User: The target is an ABM domain-containing protein.

Target sequence: MYVRTVYATGDPALLEDSLDALRGEAVELLSGQPGYRGYGLFANRRVGTLTMASWWDTPEHESASDNALADRRDTLLVPFAATVAVDRWEVAAANPGPAVENGGFRLVRFAFDPGTVDELVRGFEENSLPAMREVDGYVGSAMLIDRRRSIGAVGAIFADRGAFEASRGPQAAVRAAASRAAGTVVYGLEEFDVVLMDGPG

Starting binder: MKTKEEVKKEFEEVVEESYKKVEEIFKGKKSKELLAAKKMTLLALKFIAKEVKDANEKESEEAKQDIRNLLNWAVDFVKKN

Structure prediction before any mutation:
């Protein structure tokens, strides 16, 4: 499973214009591509950020979809996006979950030591993922890695704001301990509202 | 100059006391939000205890600080909800 994330920042007053297009036309374009498995649209309307995530069967399908759609995507983002960053990830471990409409999404970005990445992934898959399944309001989460740049991301989705807010302190504690144990460096932490999810989850 | 066994024993005692503190902090709390916070706090404690199981004295002290921060967060979260 492979993921492309598109992260954009801009004037929050312009964000809803792009979100309308990214709910509709972007979904139709992405879902028409070979190997498509899902789409998530996440936004922080107060700050003016968004993350657009798409899931693909193979790295070749992910790359082909980007080649086919990048120009149109950039056009759809232009009303809002002053900056755009595109990243490509391998899904190292995940708890898939259903699509939700009014959830919260937390995204942590980190750098890792290539020599410890397999142990980092194993710890996430064996310890964190099974434990999170027991939490009411948890929807799903994934660890994404880019081995070439030695960076990764953990995204987590919660079904409602109460559960999302209740997770902040405990996840901060886990993140601090995990970072020291693995020697990772967290360089980004952002929260978003779920705007749209499409696909099996 | 603590031995590895002394560091481990002291840390395990902190973890055990912290589980007891979590039960006291969330005692009688039944709302969806507070039950979620309790479950996540317990999971965070379990994770911290596992990740520093073979830690040196410095790593153990840092983990104890993480636990204190977590418990303080839990107290404040209960007060607000």
């Amino acid at each position: 499973m492979y993921v492309r994330t598109v992260y954009a920042t801009g004037d929050p007053a312009l964000l809803e214009d792009s979100l309308d297009a990214l709910r509709g036309e972007a979904v139709e374009l992405l879902s028409g591509q070979p190997g498509y498995r899902g789409y998530g649209l996440f936004a922080n309307r107060r700050v003016g950020t968004l993350t657009m995530a798409s899931w693909w069967d193979t790295p070749e399908h992910e790359s082909a979809s980007d080649n086919a759609l990048a120009d149109r995507r950039d056009t759809l983002l232009v009303p809002f996006a002053a900056t755009v960053a595109v990243d490509r990830w391998e899904v190292a471990a995940a708890n898939p979950g259903p699509a939700v409409e009014n959830g919260g999404f937390r995204l942590v970005r980190f750098a890792f030591d290539p020599g410890t990445v397999d142990e980092l992934v194993r710890g996430f898959e064996e310890n964190s993922l099974p434990a999170m399944r027991e939490v009411d309001g948890y929807v799903g989460s994934a660890m994404l890695i880019d081995r070439r740049r030695s960076i990764g991301a953990v995204g987590a989705i919660f079904a409602d704001r109460g559960a999302f807010e209740a997770s902040r302190g405990p996840q901060a504690a886990v993140r601090a301990a995990a970072s020291r144990a693995a020697g990772t460096v967290v360089y980004g932490l952002e929260e978003f509202d779920v705007v749209l999810m499409d696909g099996p989850g | 100059m603590k031995t590895k066994e002394e560091v481990k024993k002291e840390f395990e005692e902190v973890v055990e006391e912290s589980y007891k503190k979590v039960e006291e902090i969330f005692k009688g709390k039944k709302s969806k939000e507070l039950l979620a916070a309790k479950k996540m706090t317990l999971l965070a404690l379990k994770f911290i205890a596992k990740e520093v199981k073979d830690a040196n004295e410095k790593e153990s002290e840092e983990a104890k600080q993480d636990i204190r921060n977590l418990l303080n967060w839990a107290v404040d979260f209960v007060k607000k909800n």

Model: Every structure and change in binding described here is predicted, not measured.

User: What does mutating the binder's aspartate 66 to glutamate do?

Model: It is predicted to diminish binding. Asp66, in helix 3, forms a salt bridge with target Arg180. Glutamate keeps it, and binder Glu51 gains contact with target Ala177, so the contacts leave the decline unexplained. The starting design remains the current lead.

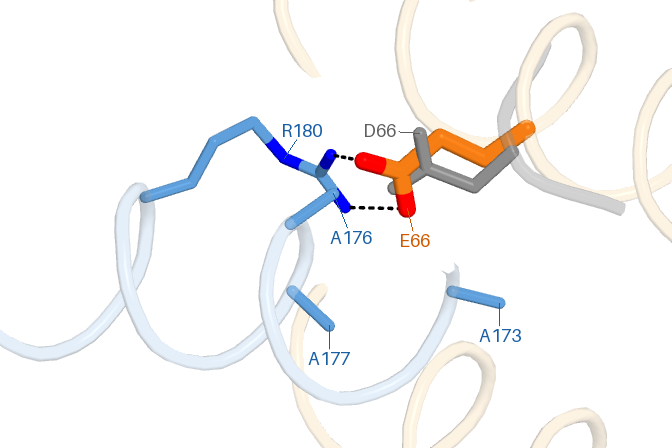
Aspartate 66 to glutamate, with the old side chain gray, the new one orange, and target Ala173, Ala176, Ala177 and Arg180 blue. The close-ups each come from a single predicted structure, whose polar contacts are dashed; the discussion ignores those that don't recur across predictions.

User: And valine 52 to tryptophan?

Model: The modelled interface improves, and this mutant becomes the current lead. Val52, in helix 2, has no lasting contact with the target. Tryptophan reaches target Arg180 and Ala181 and hydrogen bonds to the backbone of Ala177. Its large ring probably helps by offering both a packing surface and a hydrogen bond donor.

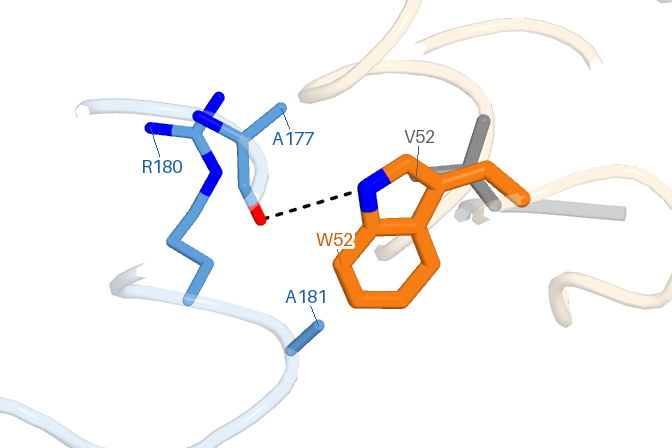
Valine 52 to tryptophan, beside target Ala177, Arg180 and Ala181.

User: What about aspartate 66 to leucine?

Model: This is predicted to be deleterious. Leucine trades the salt bridge with target Arg180 for contact with Ala176. Binder Met40 gains target Ala166, but Trp52 stops packing against target Ala181, and Glu62 against Arg180. Hydrophobic contact seems a poor substitute for an acid beside this arginine.

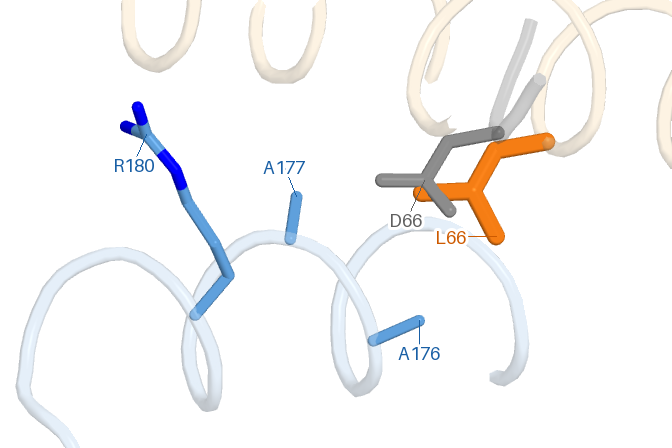
Aspartate 66 to leucine, near target Ala176, Ala177 and Arg180.

User: How does a mutant fare with threonine 41 to isoleucine, tryptophan 52 to asparagine, glutamate 62 to arginine and tryptophan 73 to tyrosine?

Model: The modelled interface deteriorates sharply. Asn52 loses the tryptophan's contacts, and Arg62 puts a positive charge beside target Arg180 in place of a salt bridge. Tyr73 still covers target Gly169 and Pro170 and hydrogen bonds to the Ala166 backbone, while position 41 only grazes Pro170 either way. Binder Leu70 also loses its packing. The mutations at 52 and 62 are plausible causes, though neither is isolated.

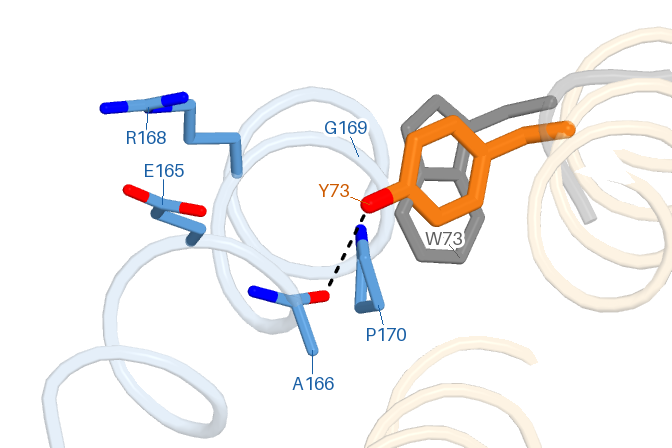
Tryptophan 73 to tyrosine, with target Ala166, Gly169 and Pro170.

User: What does aspartate 66 to glutamate do now that Trp52 is present?

Model: It is predicted to diminish binding greatly. Glu66 retains the salt bridge to target Arg180 and adds packing against it and Ala176, so no lost contact explains the result. Since glutamate and leucine both fall short, the site may need aspartate's short reach as well as its charge.

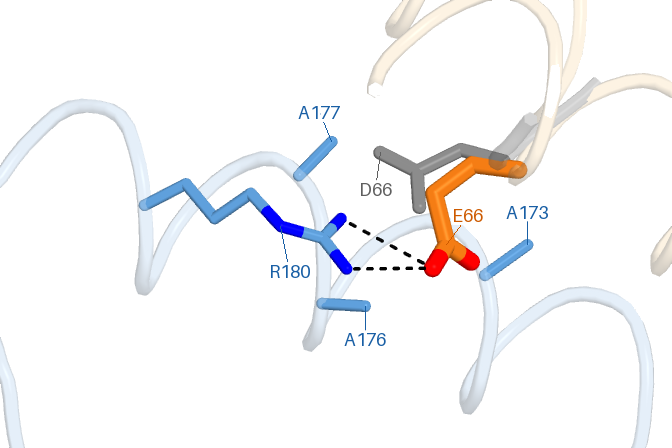
Aspartate 66 to glutamate, among target Ala173, Ala176, Ala177 and Arg180.

User: And alanine 44 to serine?

Model: The modelled interface deteriorates. Ala44, in helix 2, rests against target Pro170. Serine does too, adding a hydrogen bond to that residue's backbone. Burying a hydroxyl beside the nonpolar ring may cost more than the bond returns.

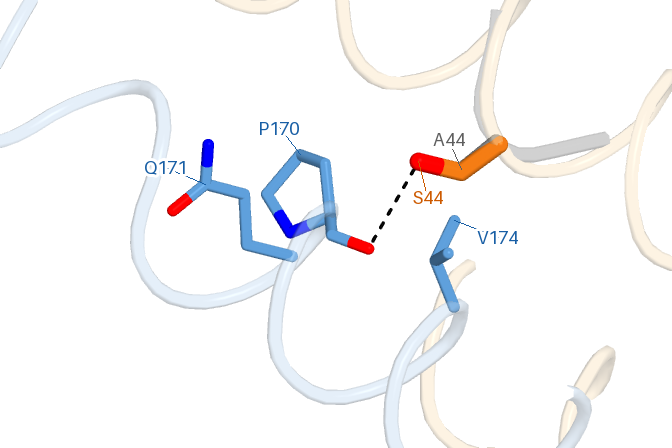
Alanine 44 to serine, beside target Pro170, Gln171 and Val174.

User: What happens with leucine 70 to valine?

Model: That mutation is predicted to be deleterious. Both side chains reach from helix 3 to target Pro170 and Ala173, so the partners alone give no explanation. The shorter, beta-branched valine may fill the space less well, and it generally suits helices less.

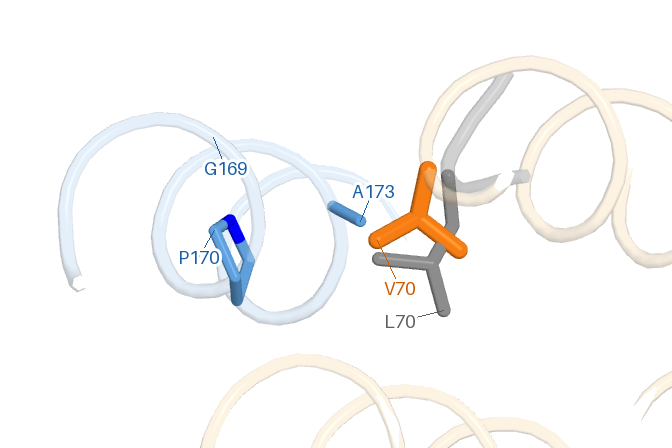
Leucine 70 to valine, near target Gly169, Pro170 and Ala173.

User: What about combining lysine 32 to leucine, lysine 39 to glutamate, methionine 40 to leucine and tryptophan 52 to histidine?

Model: Together they are predicted to diminish binding greatly. Lys39 touches target Glu134 and Val135 and hydrogen bonds to the Glu134 backbone. Glu39 gives this up and sits near the like-charged target Asp136. His52 merely touches target Ala177, and binder Glu51 loses target Ala181. Leu40 keeps methionine's partners, and Leu32 gains packing against target Asp136 and Asp160. Repulsion and the smaller ring may both contribute.

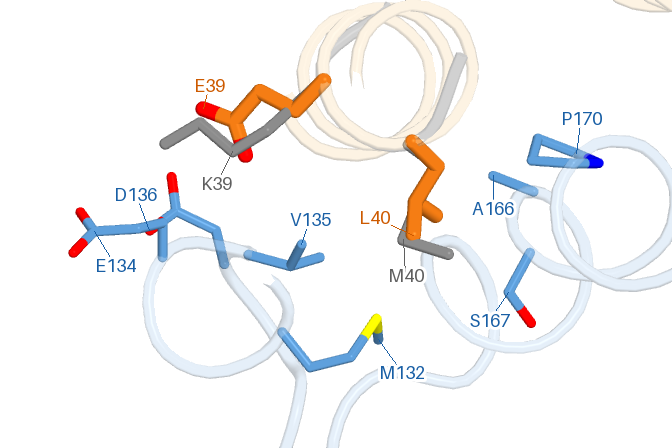
Methionine 40 to leucine and lysine 39 to glutamate, with target Met132, Glu134, Val135, Asp136 and Pro170.

User: And glutamate 62 to lysine?

Model: It is predicted to be neutral, and the current lead keeps Glu62. Lysine at this helix 3 position loses the salt bridge to target Arg180 but still lies against it. This suggests that the bridge matters less than the one from Asp66.

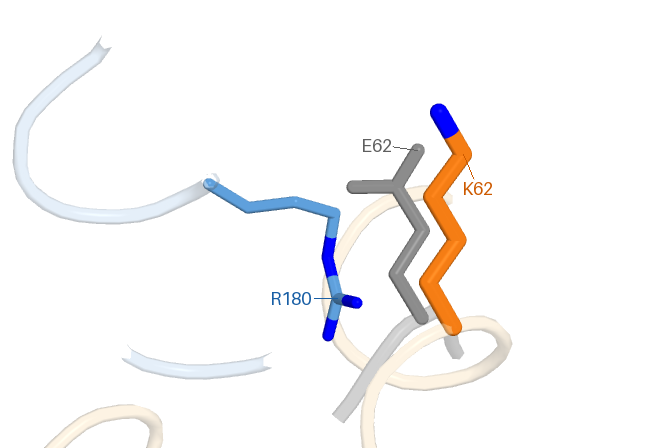
Glutamate 62 to lysine, beside target Arg180.

User: What does alanine 36 to leucine do?

Model: It is predicted to boost binding, so Leu36 joins Trp52 in the current lead. Ala36, in helix 2, only brushes target Ala166, whereas leucine fits against Val135, Ala163 and Ala166. Covering this nonpolar patch apparently outweighs losing the hydrogen bond from binder Lys39 to the backbone of target Glu134.

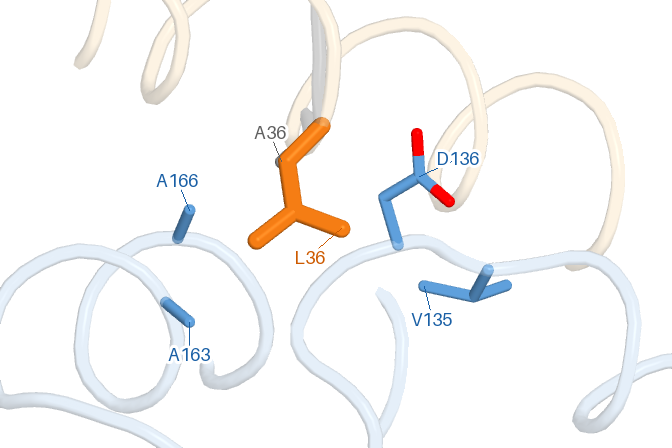
Alanine 36 to leucine, among target Val135, Asp136, Ala163 and Ala166.

User: And phenylalanine 77 to tryptophan?

Model: Here the modelled interface deteriorates. Phe77, in helix 3, contacts target Ala166. Tryptophan adds Glu165, but binder Glu62 loses a backbone hydrogen bond to target Arg180. The bulkier ring may nudge the helix out of position.

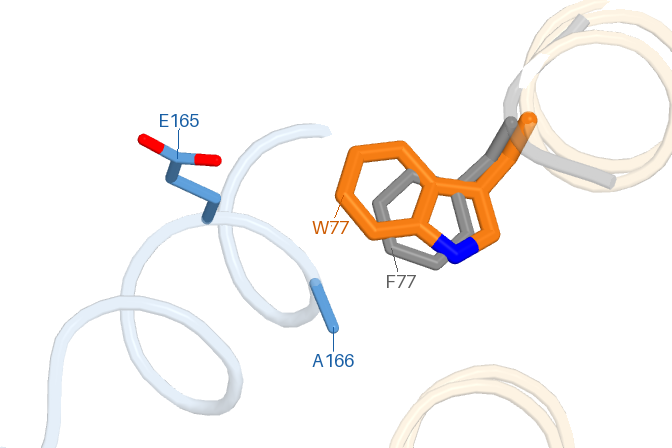
Phenylalanine 77 to tryptophan, beside target Glu165 and Ala166.

User: How about alanine 37 to serine, lysine 39 to arginine, phenylalanine 47 to leucine and glutamate 62 to tyrosine?

Model: The set is predicted to be strongly deleterious. Phe47, in helix 2, spans target Val174, Ala177 and Ala178, while leucine keeps Val174 and picks up Asn127. The salt bridges from Lys39 to target Glu134 and from Glu62 to target Arg180 disappear, as does Glu62's backbone hydrogen bond. Position 37 stays marginal. Reduced nonpolar coverage may matter, but the effects cannot be separated.

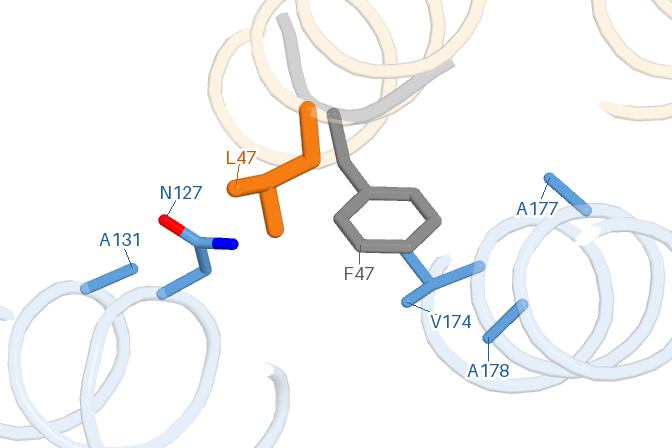
Phenylalanine 47 to leucine, with target Asn127, Val174, Ala177 and Ala178.

User: What of alanine 37 to glutamate, alanine 63 to phenylalanine, leucine 70 to aspartate and phenylalanine 77 to leucine?

Model: Predicted binding diminishes greatly. This mutant cannot be placed reliably on the target, so its contacts are unknown. In the current lead, both alanines lie at the fringe, Leu70 meets target Pro170 and Ala173, and Phe77 meets Ala166. Bringing acids to that nonpolar surface is one possible cause.

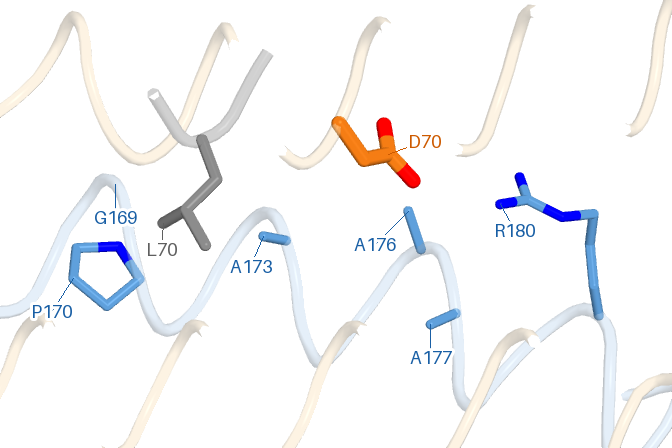
Leucine 70 to aspartate, overlaid on the current lead's pose near target Gly169, Pro170 and Ala173.

User: And valine 14 to phenylalanine, glutamate 33 to lysine, alanine 49 to glycine and glutamate 51 to methionine?

Model: The combination is predicted to be beneficial, and all four mutations enter the current lead. In helix 2, Lys33 keeps contact with target Gly162 and adds a salt bridge to Glu165, while Met51 extends from target Ala181 onto Ala177 and Ala178. Positions 14 and 49 make no lasting target contact before or after. Elsewhere, binder Ile48 gains target Ala177, Leu36 swaps target Ala166 for Asp136, and Phe47 swaps target Ala177 for Asn127. Charge pairing and wider nonpolar coverage are plausible reasons, but no single mutation can be credited.

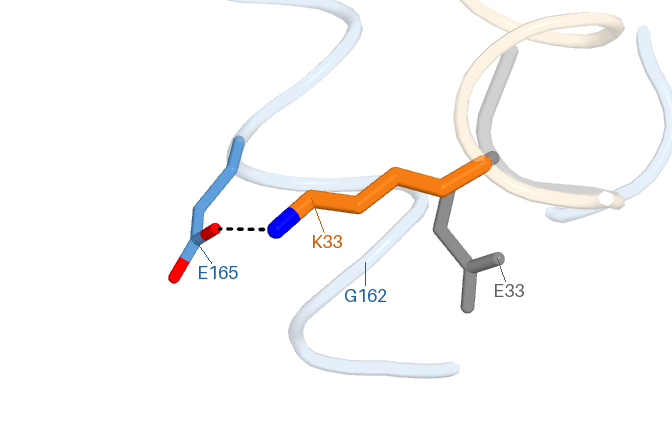
Glutamate 33 to lysine, beside target Gly162 and Glu165.

User: What about lysine 33 to serine, methionine 40 to threonine, glutamate 62 to glutamine and leucine 70 to tryptophan?

Model: These are predicted to be strongly deleterious. No dependable complex emerges, so only the old contacts offer clues. The mutant removes the charges paired with target Glu165 and Arg180, shortens Met40, which lies among target Met132, Val135, Phe158, Ser167 and Pro170, and adds bulk at position 70. Any of these could contribute.

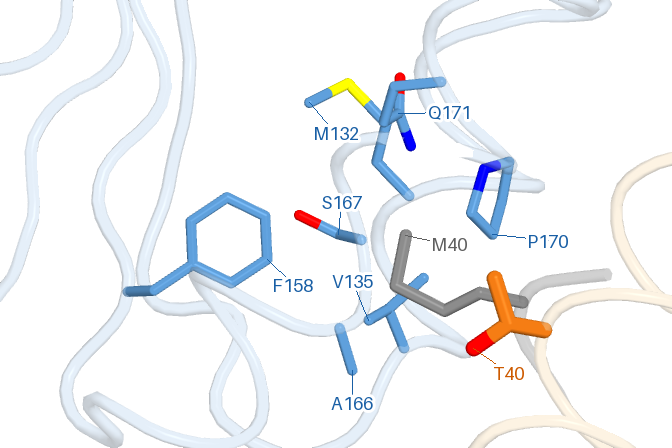
Methionine 40 to threonine, with target Met132, Val135, Phe158, Ser167 and Pro170.

User: Which design comes out best overall?

Model: The one carrying Phe14, Lys33, Leu36, Gly49, Met51 and Trp52. It is predicted to bind far better than the starting design, and its interface is modelled with confidence.

Final binder: MKTKEEVKKEFEEFVEESYKKVEEIFKGKKSKKLLLAKKMTLLALKFIGKMWKDANEKESEEAKQDIRNLLNWAVDFVKKN

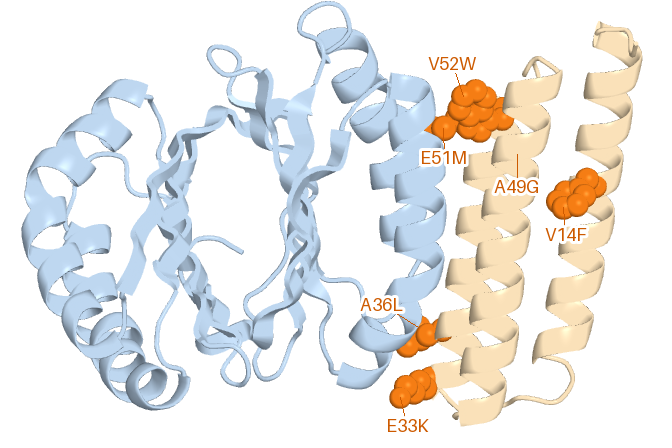
The final complex, with the target pale blue, the binder pale orange, and side chains that differ from the start as orange spheres.

User: What does this target want from a binder?

Model: The predictions favor nonpolar coverage from helices 2 and 3, with matching charges at the edges. The clearest gains come from leucine at 36, near target Ala163, and tryptophan at 52, which packs against target Arg180 and Ala181 and hydrogen bonds to the Ala177 backbone.

Around target Pro170, they favor a small nonpolar alanine at 44 and leucine at 70. Binder Met40 and Trp73 also enclose that proline, while Phe47 and Met51 cover the target's alanine-rich helix, though these four are only varied alongside other mutations. Among the charges, a short acid at 66 suits target Arg180, lysine at 33 plausibly suits target Glu165, and position 62 tolerates lysine.

The predictions disfavor lengthening or neutralizing Asp66, putting a hydroxyl at 44, shortening Leu70 and enlarging Phe77. With less certainty, they also argue against shrinking Trp52 and placing acids beside target Asp136 or Pro170.